# Tuning a helical minibinder against a redoxin domain

The site on this target, a redoxin domain-containing protein from Chitinophagaceae, mixes aromatic and aliphatic side chains with aspartates, lysines and exposed loop backbone. A binder has to cover the nonpolar surface while leaving each polar group either a partner or access to water. Here an 88-residue helical minibinder faces that problem.

Target sequence: MKWLMVLLICGIGNSLWAQTPKQDPPYKKNPVLPELEIMQPDNSLLTRNQLKKQATLIMYFSPDCDHCIQQMDEMSKRMNDLKKLQVVMVTYQPMEQLVDFVKKYKLADHSNFKTGRDIKFQLPGFYQIKSLPYFALYDKDFKLITTFESNTKVDKILKAFRK

Starting binder sequence: DKYQRAVSETKKDIEELQEALNEYDQNPGSADAKRKLRRIKRKLEKAIKELEDFMKKNKLSPSEKRILKNLLQQLKMLLRMAERYEKQ

Predicted structure:
């Protein structure tokens, strides 16, 4: 006489069929300072190889963005504190607007500041930028420390640079 | 309130259309992906026009105008991203 055994499998089913995770943004997948193709006001191209091996702050902005203007007003009061950083300010706006912005804030007087146009509009997709200004902070080896979305106090940026 | 709805709807559009562009970037090039990209672009153009029309038709405080201009800037940046993807 064959016995029929009903096997009660008391197991937690790990169904992975419902897991379609969103992929990390490109900057998290590759947390190294990206290659740059940034047209400077003098029409020269700024690339990653032309940057000093120094802590680097990428600031993506627009000259006609009110939040960006407010941010730059605060940063302009703290230029001496920002000398610790290589600051690369990047916009998608026309060169005329960039030149006017550089003149307004006298950025040419600060050798740690570099400015330019993202001529391929590459960085917004790399960082998945939603709002301006946007910041990415890298250490002296060009490894990502952190990012900041929208207006960010200078003390917070400097604190993140320091351990 | 019409202003609050404009803000809420625009923020929702930005979130949804940014995610759709990110998904395109992960798997570009197919006919289906390109059709989806054209739809994303049309939705961005519509959202921009609707927000611009809303800003023309309504009297806005300086702070309200500043908020809507920031949202419009975000939509325009997404449209430029979609245009870049079309050229690839």
């Amino acid at each position: 006489m064959k016995w029929l055994m009903v096997l009660l499998i008391c197991g937690i089913g790990n169904s992975l069929w419902a897991q379609t995770p969103k992929q990390d943004p490109p900057y998290k997948k590759n947390p190294v300072l990206p290659e740059l193709e940034i047209m400077q006001p003098d029409n020269s191209l700024l690339t990653r190889n032309q940057l000093k091996k120094q802590a680097t702050l990428i600031m993506y902005f627009s000259p006609d963005c009110d939040h960006c203007i407010q941010q730059m007003d605060e940063m302009s009061k703290r230029m001496n504190d920002l000398k610790k950083l290589q600051v690369v300010m990047v916009t998608y706006q026309p060169m005329e607007q960039l030149v006017d912005f550089v003149k307004k804030y006298k950025l040419a007087d600060h050798s740690n500041f570099k400015t330019g146009r993202d001529i391929k509009f590459q960085l917004p997709g790399f960082y998945q930028i939603k709002s301006l200004p946007y910041f990415a902070l890298y250490d002296k080896d060009f490894k990502l420390i952190t990012t900041f979305e929208s207006n960010t106090k200078v003390d917070k940026i400097l604190k993140a640079f320091r351990k | 309130d019409k202003y609050q709805r404009a803000v809420s709807e625009t923020k929702k559009d930005i979130e949804e259309l940014q995610e759709a562009l990110n998904e395109y970037d992960q798997n570009p090039g197919s006919a289906d992906a390109k059709r989806k990209l054209r739809r994303i672009k049309r939705k961005l153009e519509k959202a921009i026009k609707e927000l611009e029309d809303f800003m023309k038709k309504n009297k806005l405080s300086p702070s309200e105008k500043r908020i809507l201009k920031n949202l419009l800037q975000q939509l325009k940046m997404l449209l430029r991203m979609a245009e870049r993807y079309e050229k690839q």

All structures and changes in binding described here come from computational prediction, and none has been measured in the lab.

In the starting complex, the binder's third helix makes most of the contacts. Its Met77 lies against target Tyr92, Phe121, Ile129 and Leu132, and its Gln73 hydrogen bonds to target Asp64 and Tyr92. The first helix runs alongside, reaching target Gln23, Gln128 and Lys130. Each design below mutates the template, meaning the best design so far, and is compared with it. Mutations are always in the binder.

1. Arg66→Tyr and Arg80→Ala, both in the third helix, together rank worse than the starting template. In the template, Arg66 forms a salt bridge with target Asp66, while Arg80 rests against target Tyr92 and Phe121 and hydrogen bonds to the Tyr92 backbone. Tyrosine lacks the charge for the salt bridge, and alanine lacks arginine's reach. The mutant cannot be placed reliably on the target, and either mutation could be responsible. Neither is kept.

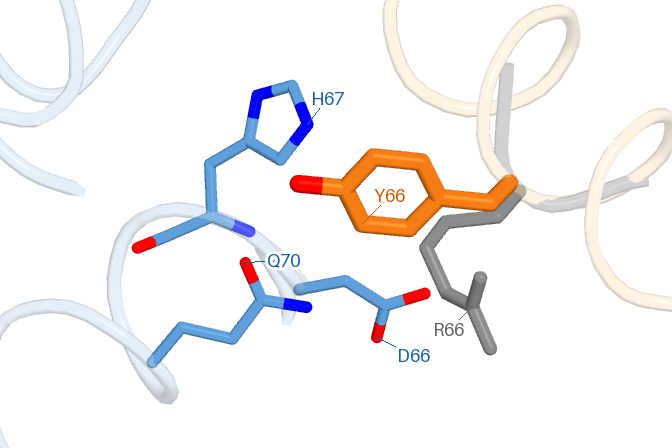
Arg66→Tyr laid onto the template's pose near target Asp66, His67 and Gln70, with the old side chain gray, the new one orange and target residues blue. In every panel, a dashed line is a polar contact in that particular model; the description keeps to bonds found in a majority of the models.

2. Asn70→Phe with Met77→Leu gives a large predicted loss. On the third helix, Asn70 only grazes target His67, whereas Met77 sits in the nonpolar patch around target Tyr92 and Ile129. Leucine is hydrophobic too, but its shorter, branched side chain may fit less well than flexible methionine. The bulky new phenylalanine could equally be at fault, and no dependable complex emerges to tell the two apart. The template stays.

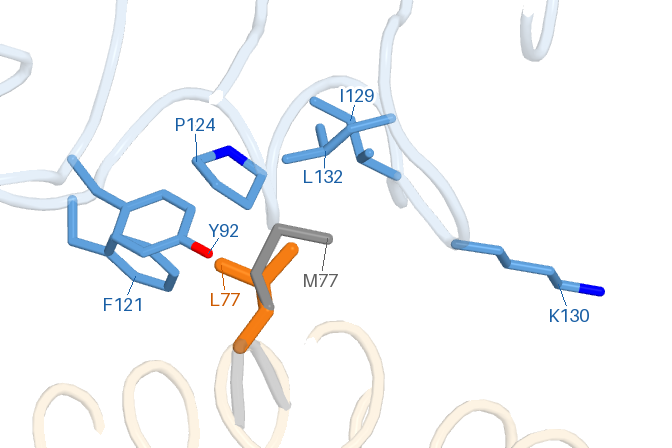
Met77→Leu laid onto the template's pose, among target Tyr92, Phe121, Pro124, Ile129 and Leu132.

3. Glu19→Gln, in the first helix, is predicted to impair binding and is dropped. Glu19 makes only marginal contact with target Lys22, and the mutant's placement is uncertain. Glutamine keeps the shape of glutamate while removing its charge, but so faint a contact does not explain the result.

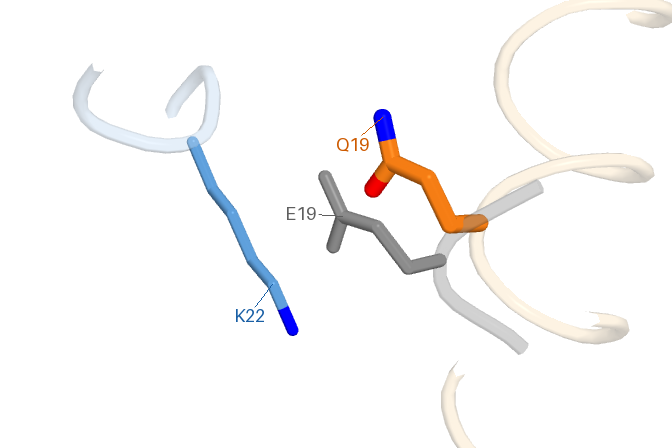
Glu19→Gln beside target Lys22.

4. The pair Gln26→His and Asn70→His is computed to be unfavorable. Gln26, in the first helix, leans on target Gln23, and Asn70 lies at the edge of target His67. Each mutation replaces an amide with a bulkier ring that has a different hydrogen bonding geometry. With no trustworthy pose for the mutant, the loss cannot be assigned to either position, and both are left as they were.

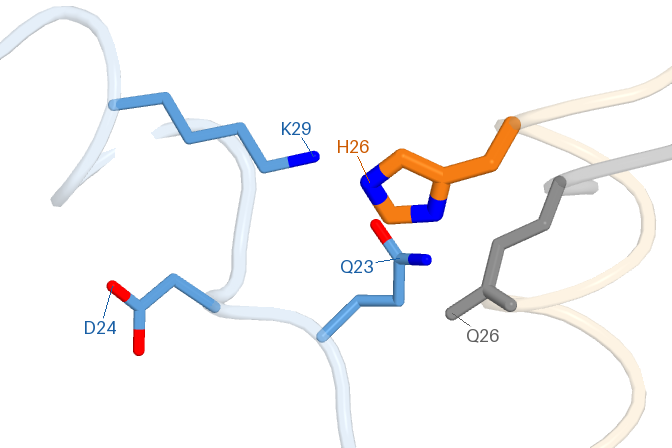
Gln26→His near target Gln23, Asp24 and Lys29.

5. Glu15→Asp, in the first helix, ranks better. Glu15 has no lasting contact with the target, but Asp15 forms a salt bridge with target Lys130. The charge is the same and the side chain is one methylene shorter, so the gain plausibly comes from holding the carboxylate in a more suitable place, with less freedom to move. Elsewhere, binder Arg80 loses its hydrogen bond to the backbone of target Tyr92. This design becomes the template.

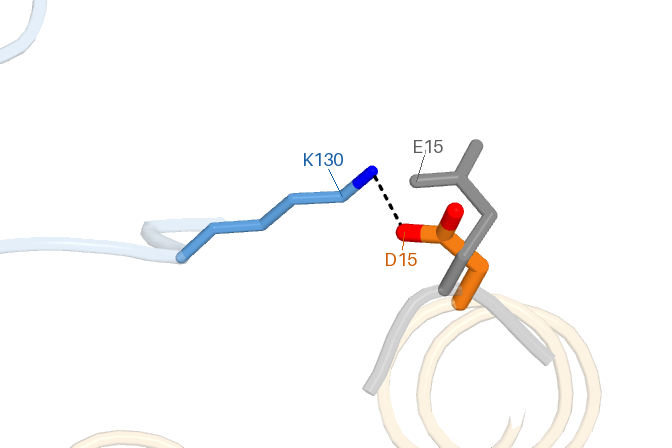
Glu15→Asp beside target Lys130.

6. Arg66→Phe and Arg84→Tyr, at opposite ends of the third helix's contact face, are together predicted to improve binding. In this template Arg66 hardly reaches target Asp66, whereas Phe66 lies against both Asp66 and His67 of the target. Tyr84 keeps the contacts of Arg84 with target Lys120 and Phe121, but gives up hydrogen bonds to the backbone of target Ile119 and Lys120. The binder also shifts. Its Lys69 gains a salt bridge to target Asp66, its Asn70 a hydrogen bond to the backbone of target Leu132, and its Gln73 a hydrogen bond to target Tyr92. Meanwhile, the first helix loses contacts with target Lys22, Gln23 and Gln128. The rings may help seat the third helix, though this design does not separate their contributions. Both are carried forward.

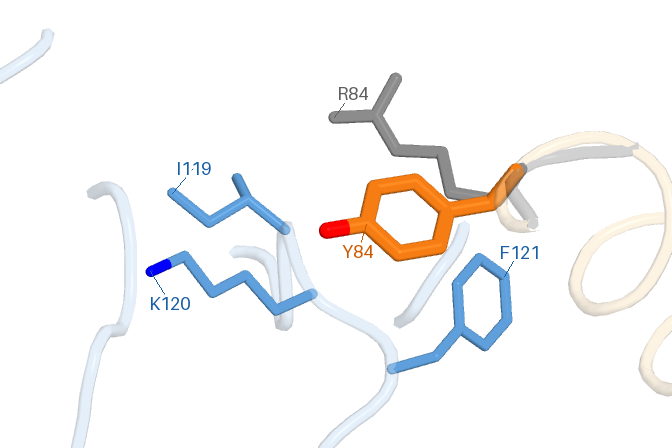
Arg84→Tyr, with the old binder laid onto the new pose, near target Ile119, Lys120 and Phe121.

7. Tyr84→Trp ranks far worse. Tyr84 lies against target Lys120 and Phe121, and with tryptophan there the prediction no longer settles on a credible complex. The fused indole rings may be too broad for the space beside this target loop, so more aromatic surface need not mean a better fit. Tyrosine stays.

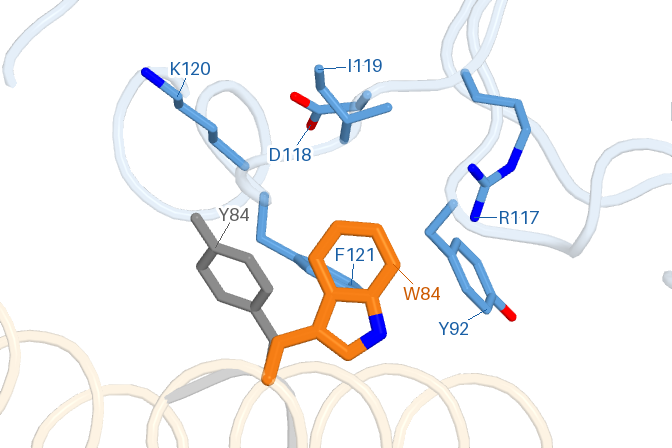
Tyr84→Trp laid onto the template's pose, near target Tyr92 and Arg117 through Phe121.

8. A large predicted loss follows from Arg80→Phe. In the template, Arg80 lies along target Tyr92 and Phe121 and hydrogen bonds to target Gln93. Aromatic neighbors might seem to invite another ring, but arginine offers both a flexible stem for packing and a polar tip for hydrogen bonding. Phenylalanine probably cannot fill this double role, although the mutant's pose is too uncertain to confirm it. Arg80 is retained.

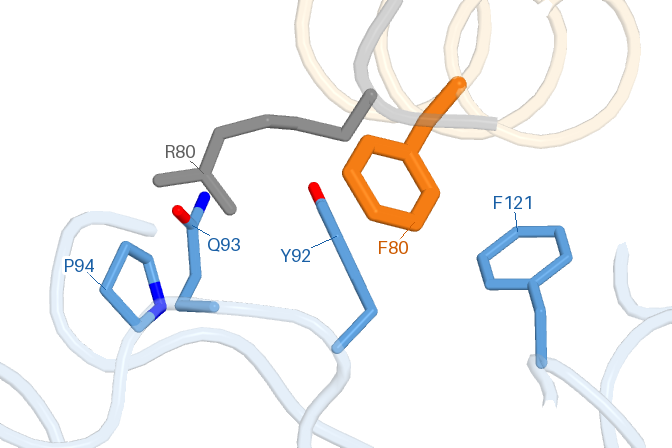
Arg80→Phe among target Tyr92, Gln93, Pro94 and Phe121.

9. Phe66→Thr is computed to be unfavorable and is discarded. The phenyl ring covers target Asp66 and His67, while threonine makes no persistent contact. Binder Asn70 also loses its hydrogen bond to the backbone of target Leu132. Binder Arg80 regains its bond to the backbone of target Tyr92, but comes close to the like charge of target Arg117. This single mutation suggests that Phe66 contributes in its own right, probably by spanning a gap that threonine cannot.

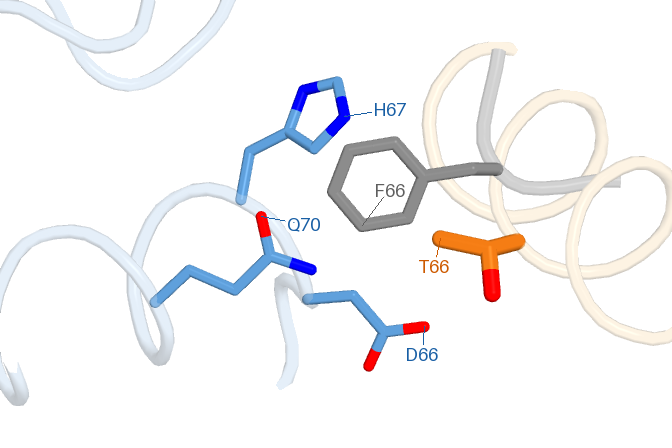
Phe66→Thr near target Asp66, His67 and Gln70.

10. Gln74→Val, in the middle of the third helix, gives a large predicted gain. Gln74 touches target Lys130 and hydrogen bonds to the backbone of target Ile129. Valine forfeits that bond and nestles against target Lys130 and Ser131, while binder Met81 loses contact with target Pro124. A likely reading is that a compact nonpolar group fits this loop at less cost, since glutamine must shed water and give up flexibility to make its hydrogen bond. The modest change in contacts does not fully explain the size of the gain. Val74 joins the template.

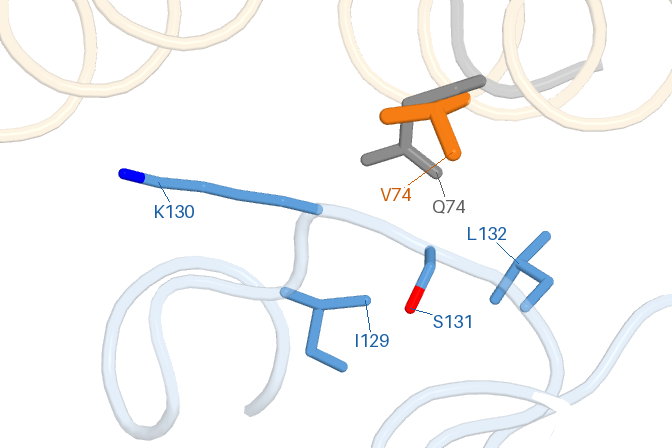
Gln74→Val beside target Ile129, Lys130, Ser131 and Leu132.

11. Glu19→Lys leaves the ranking about the same. Glutamate only brushes target Lys22, and lysine finds no stable partner. That even a charge reversal is tolerated suggests the charge here matters little in this template, and it cautions against reading design 3 as a simple loss of attraction. The template keeps Glu19.

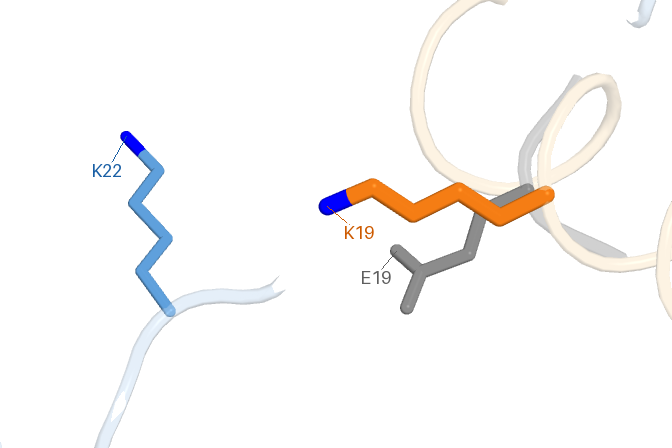
Glu19→Lys beside target Lys22.

12. Glu45→Gln, in the second helix, is computed to be roughly neutral. Neither side chain makes sustained contact with the target, so removing the charge presumably leaves the interface undisturbed. The mutation is not adopted.

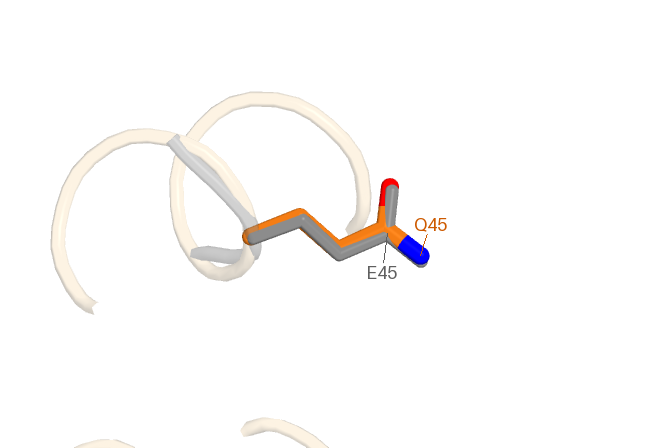
Glu45→Gln, with no target residue close enough to be drawn.

13. Tyr84→Phe ranks about level with the template. Phenylalanine meets target Lys120 and Phe121 just as tyrosine does. The hydroxyl therefore appears dispensable, with the six-membered ring supplying the useful contact. Tyr84 remains in place.

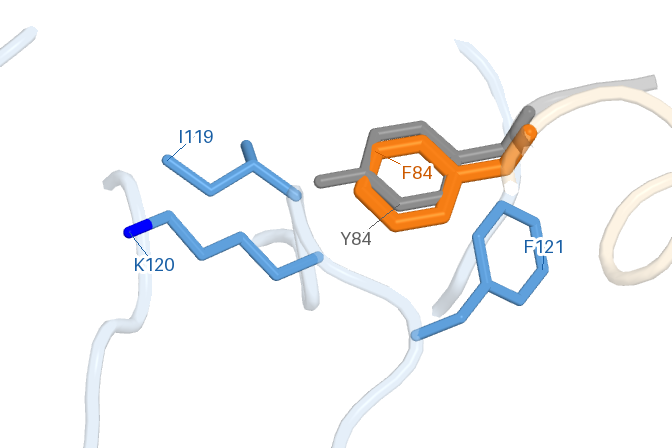
Tyr84→Phe near target Ile119, Lys120 and Phe121.

14. Val74→Ile combined with Met77→Ala is predicted to impair binding severely. In the template, Val74 fits against target Lys130 and Ser131, and Met77 reaches among target Tyr60, Tyr92, Pro124 and Ile129. Alanine would leave much of that hydrophobic pocket empty, and the extra carbon of isoleucine might crowd the neighboring loop. The mutant has no reliable placement, so both explanations remain inferences. Neither mutation is kept.

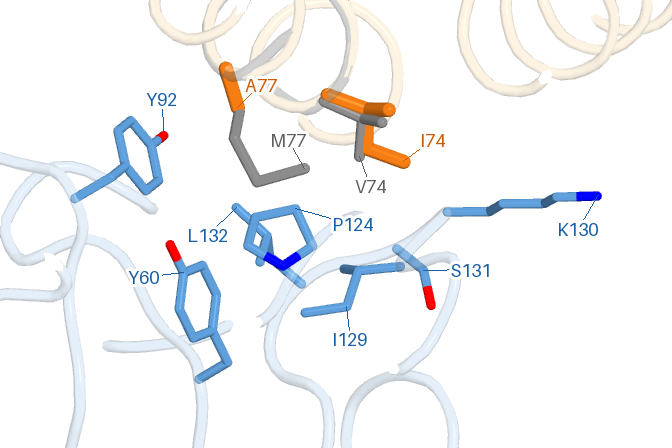
Met77→Ala and Val74→Ile laid onto the template's pose, with target Tyr60, Tyr92, Pro124 and Ile129 through Leu132.

15. Tyr84→Asp is computed to be strongly unfavorable. Aspartate still touches target Phe121, but it loses the contact with target Lys120 and forms no salt bridge to it. A short, strongly hydrated carboxylate is probably a poor substitute for a ring lying along these side chains, even with an opposite charge nearby. The template is unchanged.

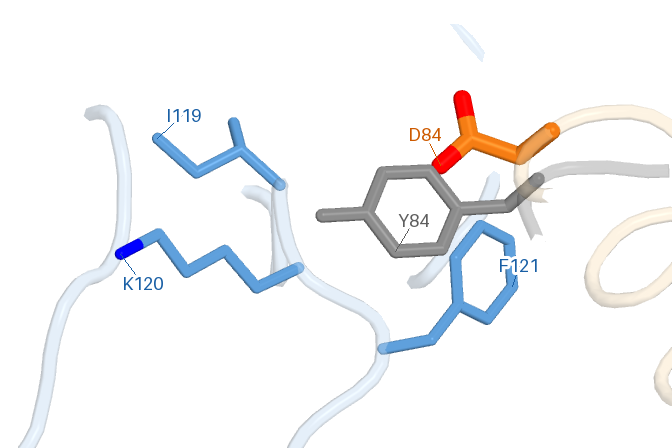
Tyr84→Asp near target Ile119, Lys120 and Phe121.

16. Met77→Trp ranks far worse and is rejected. Methionine occupies the pocket lined by target Tyr60, Tyr92, Pro124 and Ile129. With tryptophan, the binder takes a different pose, and the new side chain meets target Pro94, Glu96 and Gln97 instead. The indole seems too large for the pocket and ends up on a more polar surface.

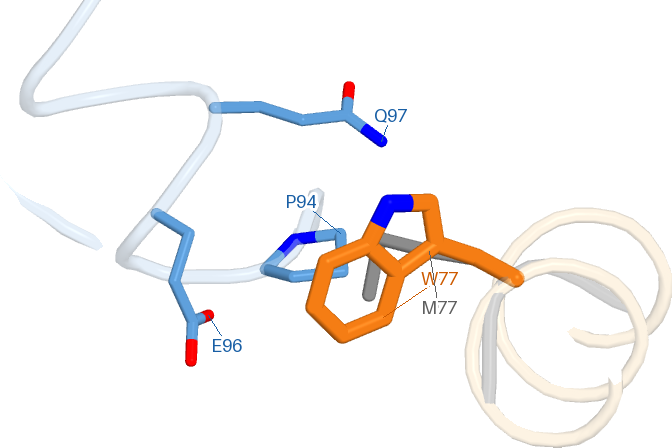
Met77→Trp, with the old binder laid onto the new pose, near target Pro94, Glu96 and Gln97.

The best design overall is design 10, which carries Glu15→Asp, Arg66→Phe, Gln74→Val and Arg84→Tyr. It ranks far better than the starting binder, and its interface is predicted with confidence.

Final binder sequence: DKYQRAVSETKKDIDELQEALNEYDQNPGSADAKRKLRRIKRKLEKAIKELEDFMKKNKLSPSEKFILKNLLQVLKMLLRMAEYYEKQ

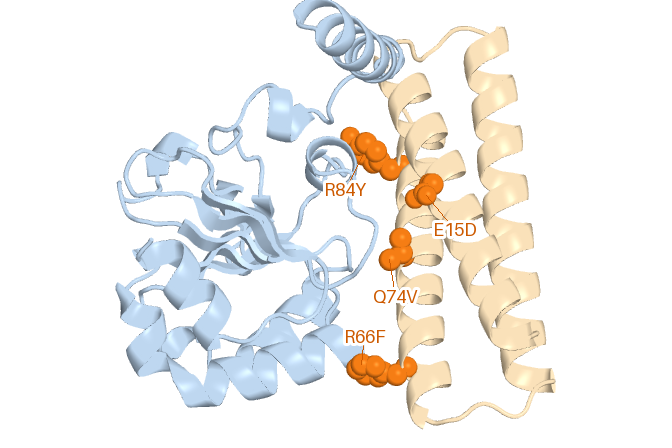
The whole final complex, with the target pale blue, the binder pale orange and the side chains that differ from the start shown as orange spheres.

Against this target, the predictions favor an interface carried by the binder's third helix, with closely fitted nonpolar side chains at its center. These are a compact valine at position 74, against target Lys130 and Ser131, and a flexible methionine at 77, in the pocket by target Tyr92 and Ile129. Single aromatic rings suit the ends: phenylalanine at 66 over target Asp66 and His67, and tyrosine or phenylalanine at 84 against target Lys120 and Phe121.

Among polar positions, the predictions favor aspartate at 15, paired with target Lys130, and arginine at 80, which touches target Phe121 and hydrogen bonds to target Gln93 and the Tyr92 backbone despite the nearby target Arg117. The final model also links binder Lys69 to target Asp66, binder Asn70 to target His67 and Leu132, binder Gln73 to target Asp64 and Tyr92, and binder Gln18 to the backbone of target Pro124, though none of these four is tested alone.

The predictions argue against tryptophan at 77 or 84, aspartate at 84, phenylalanine at 80 and threonine at 66. Shortening Met77 or placing a ring at 70 also looks risky, although that evidence comes only from paired mutations.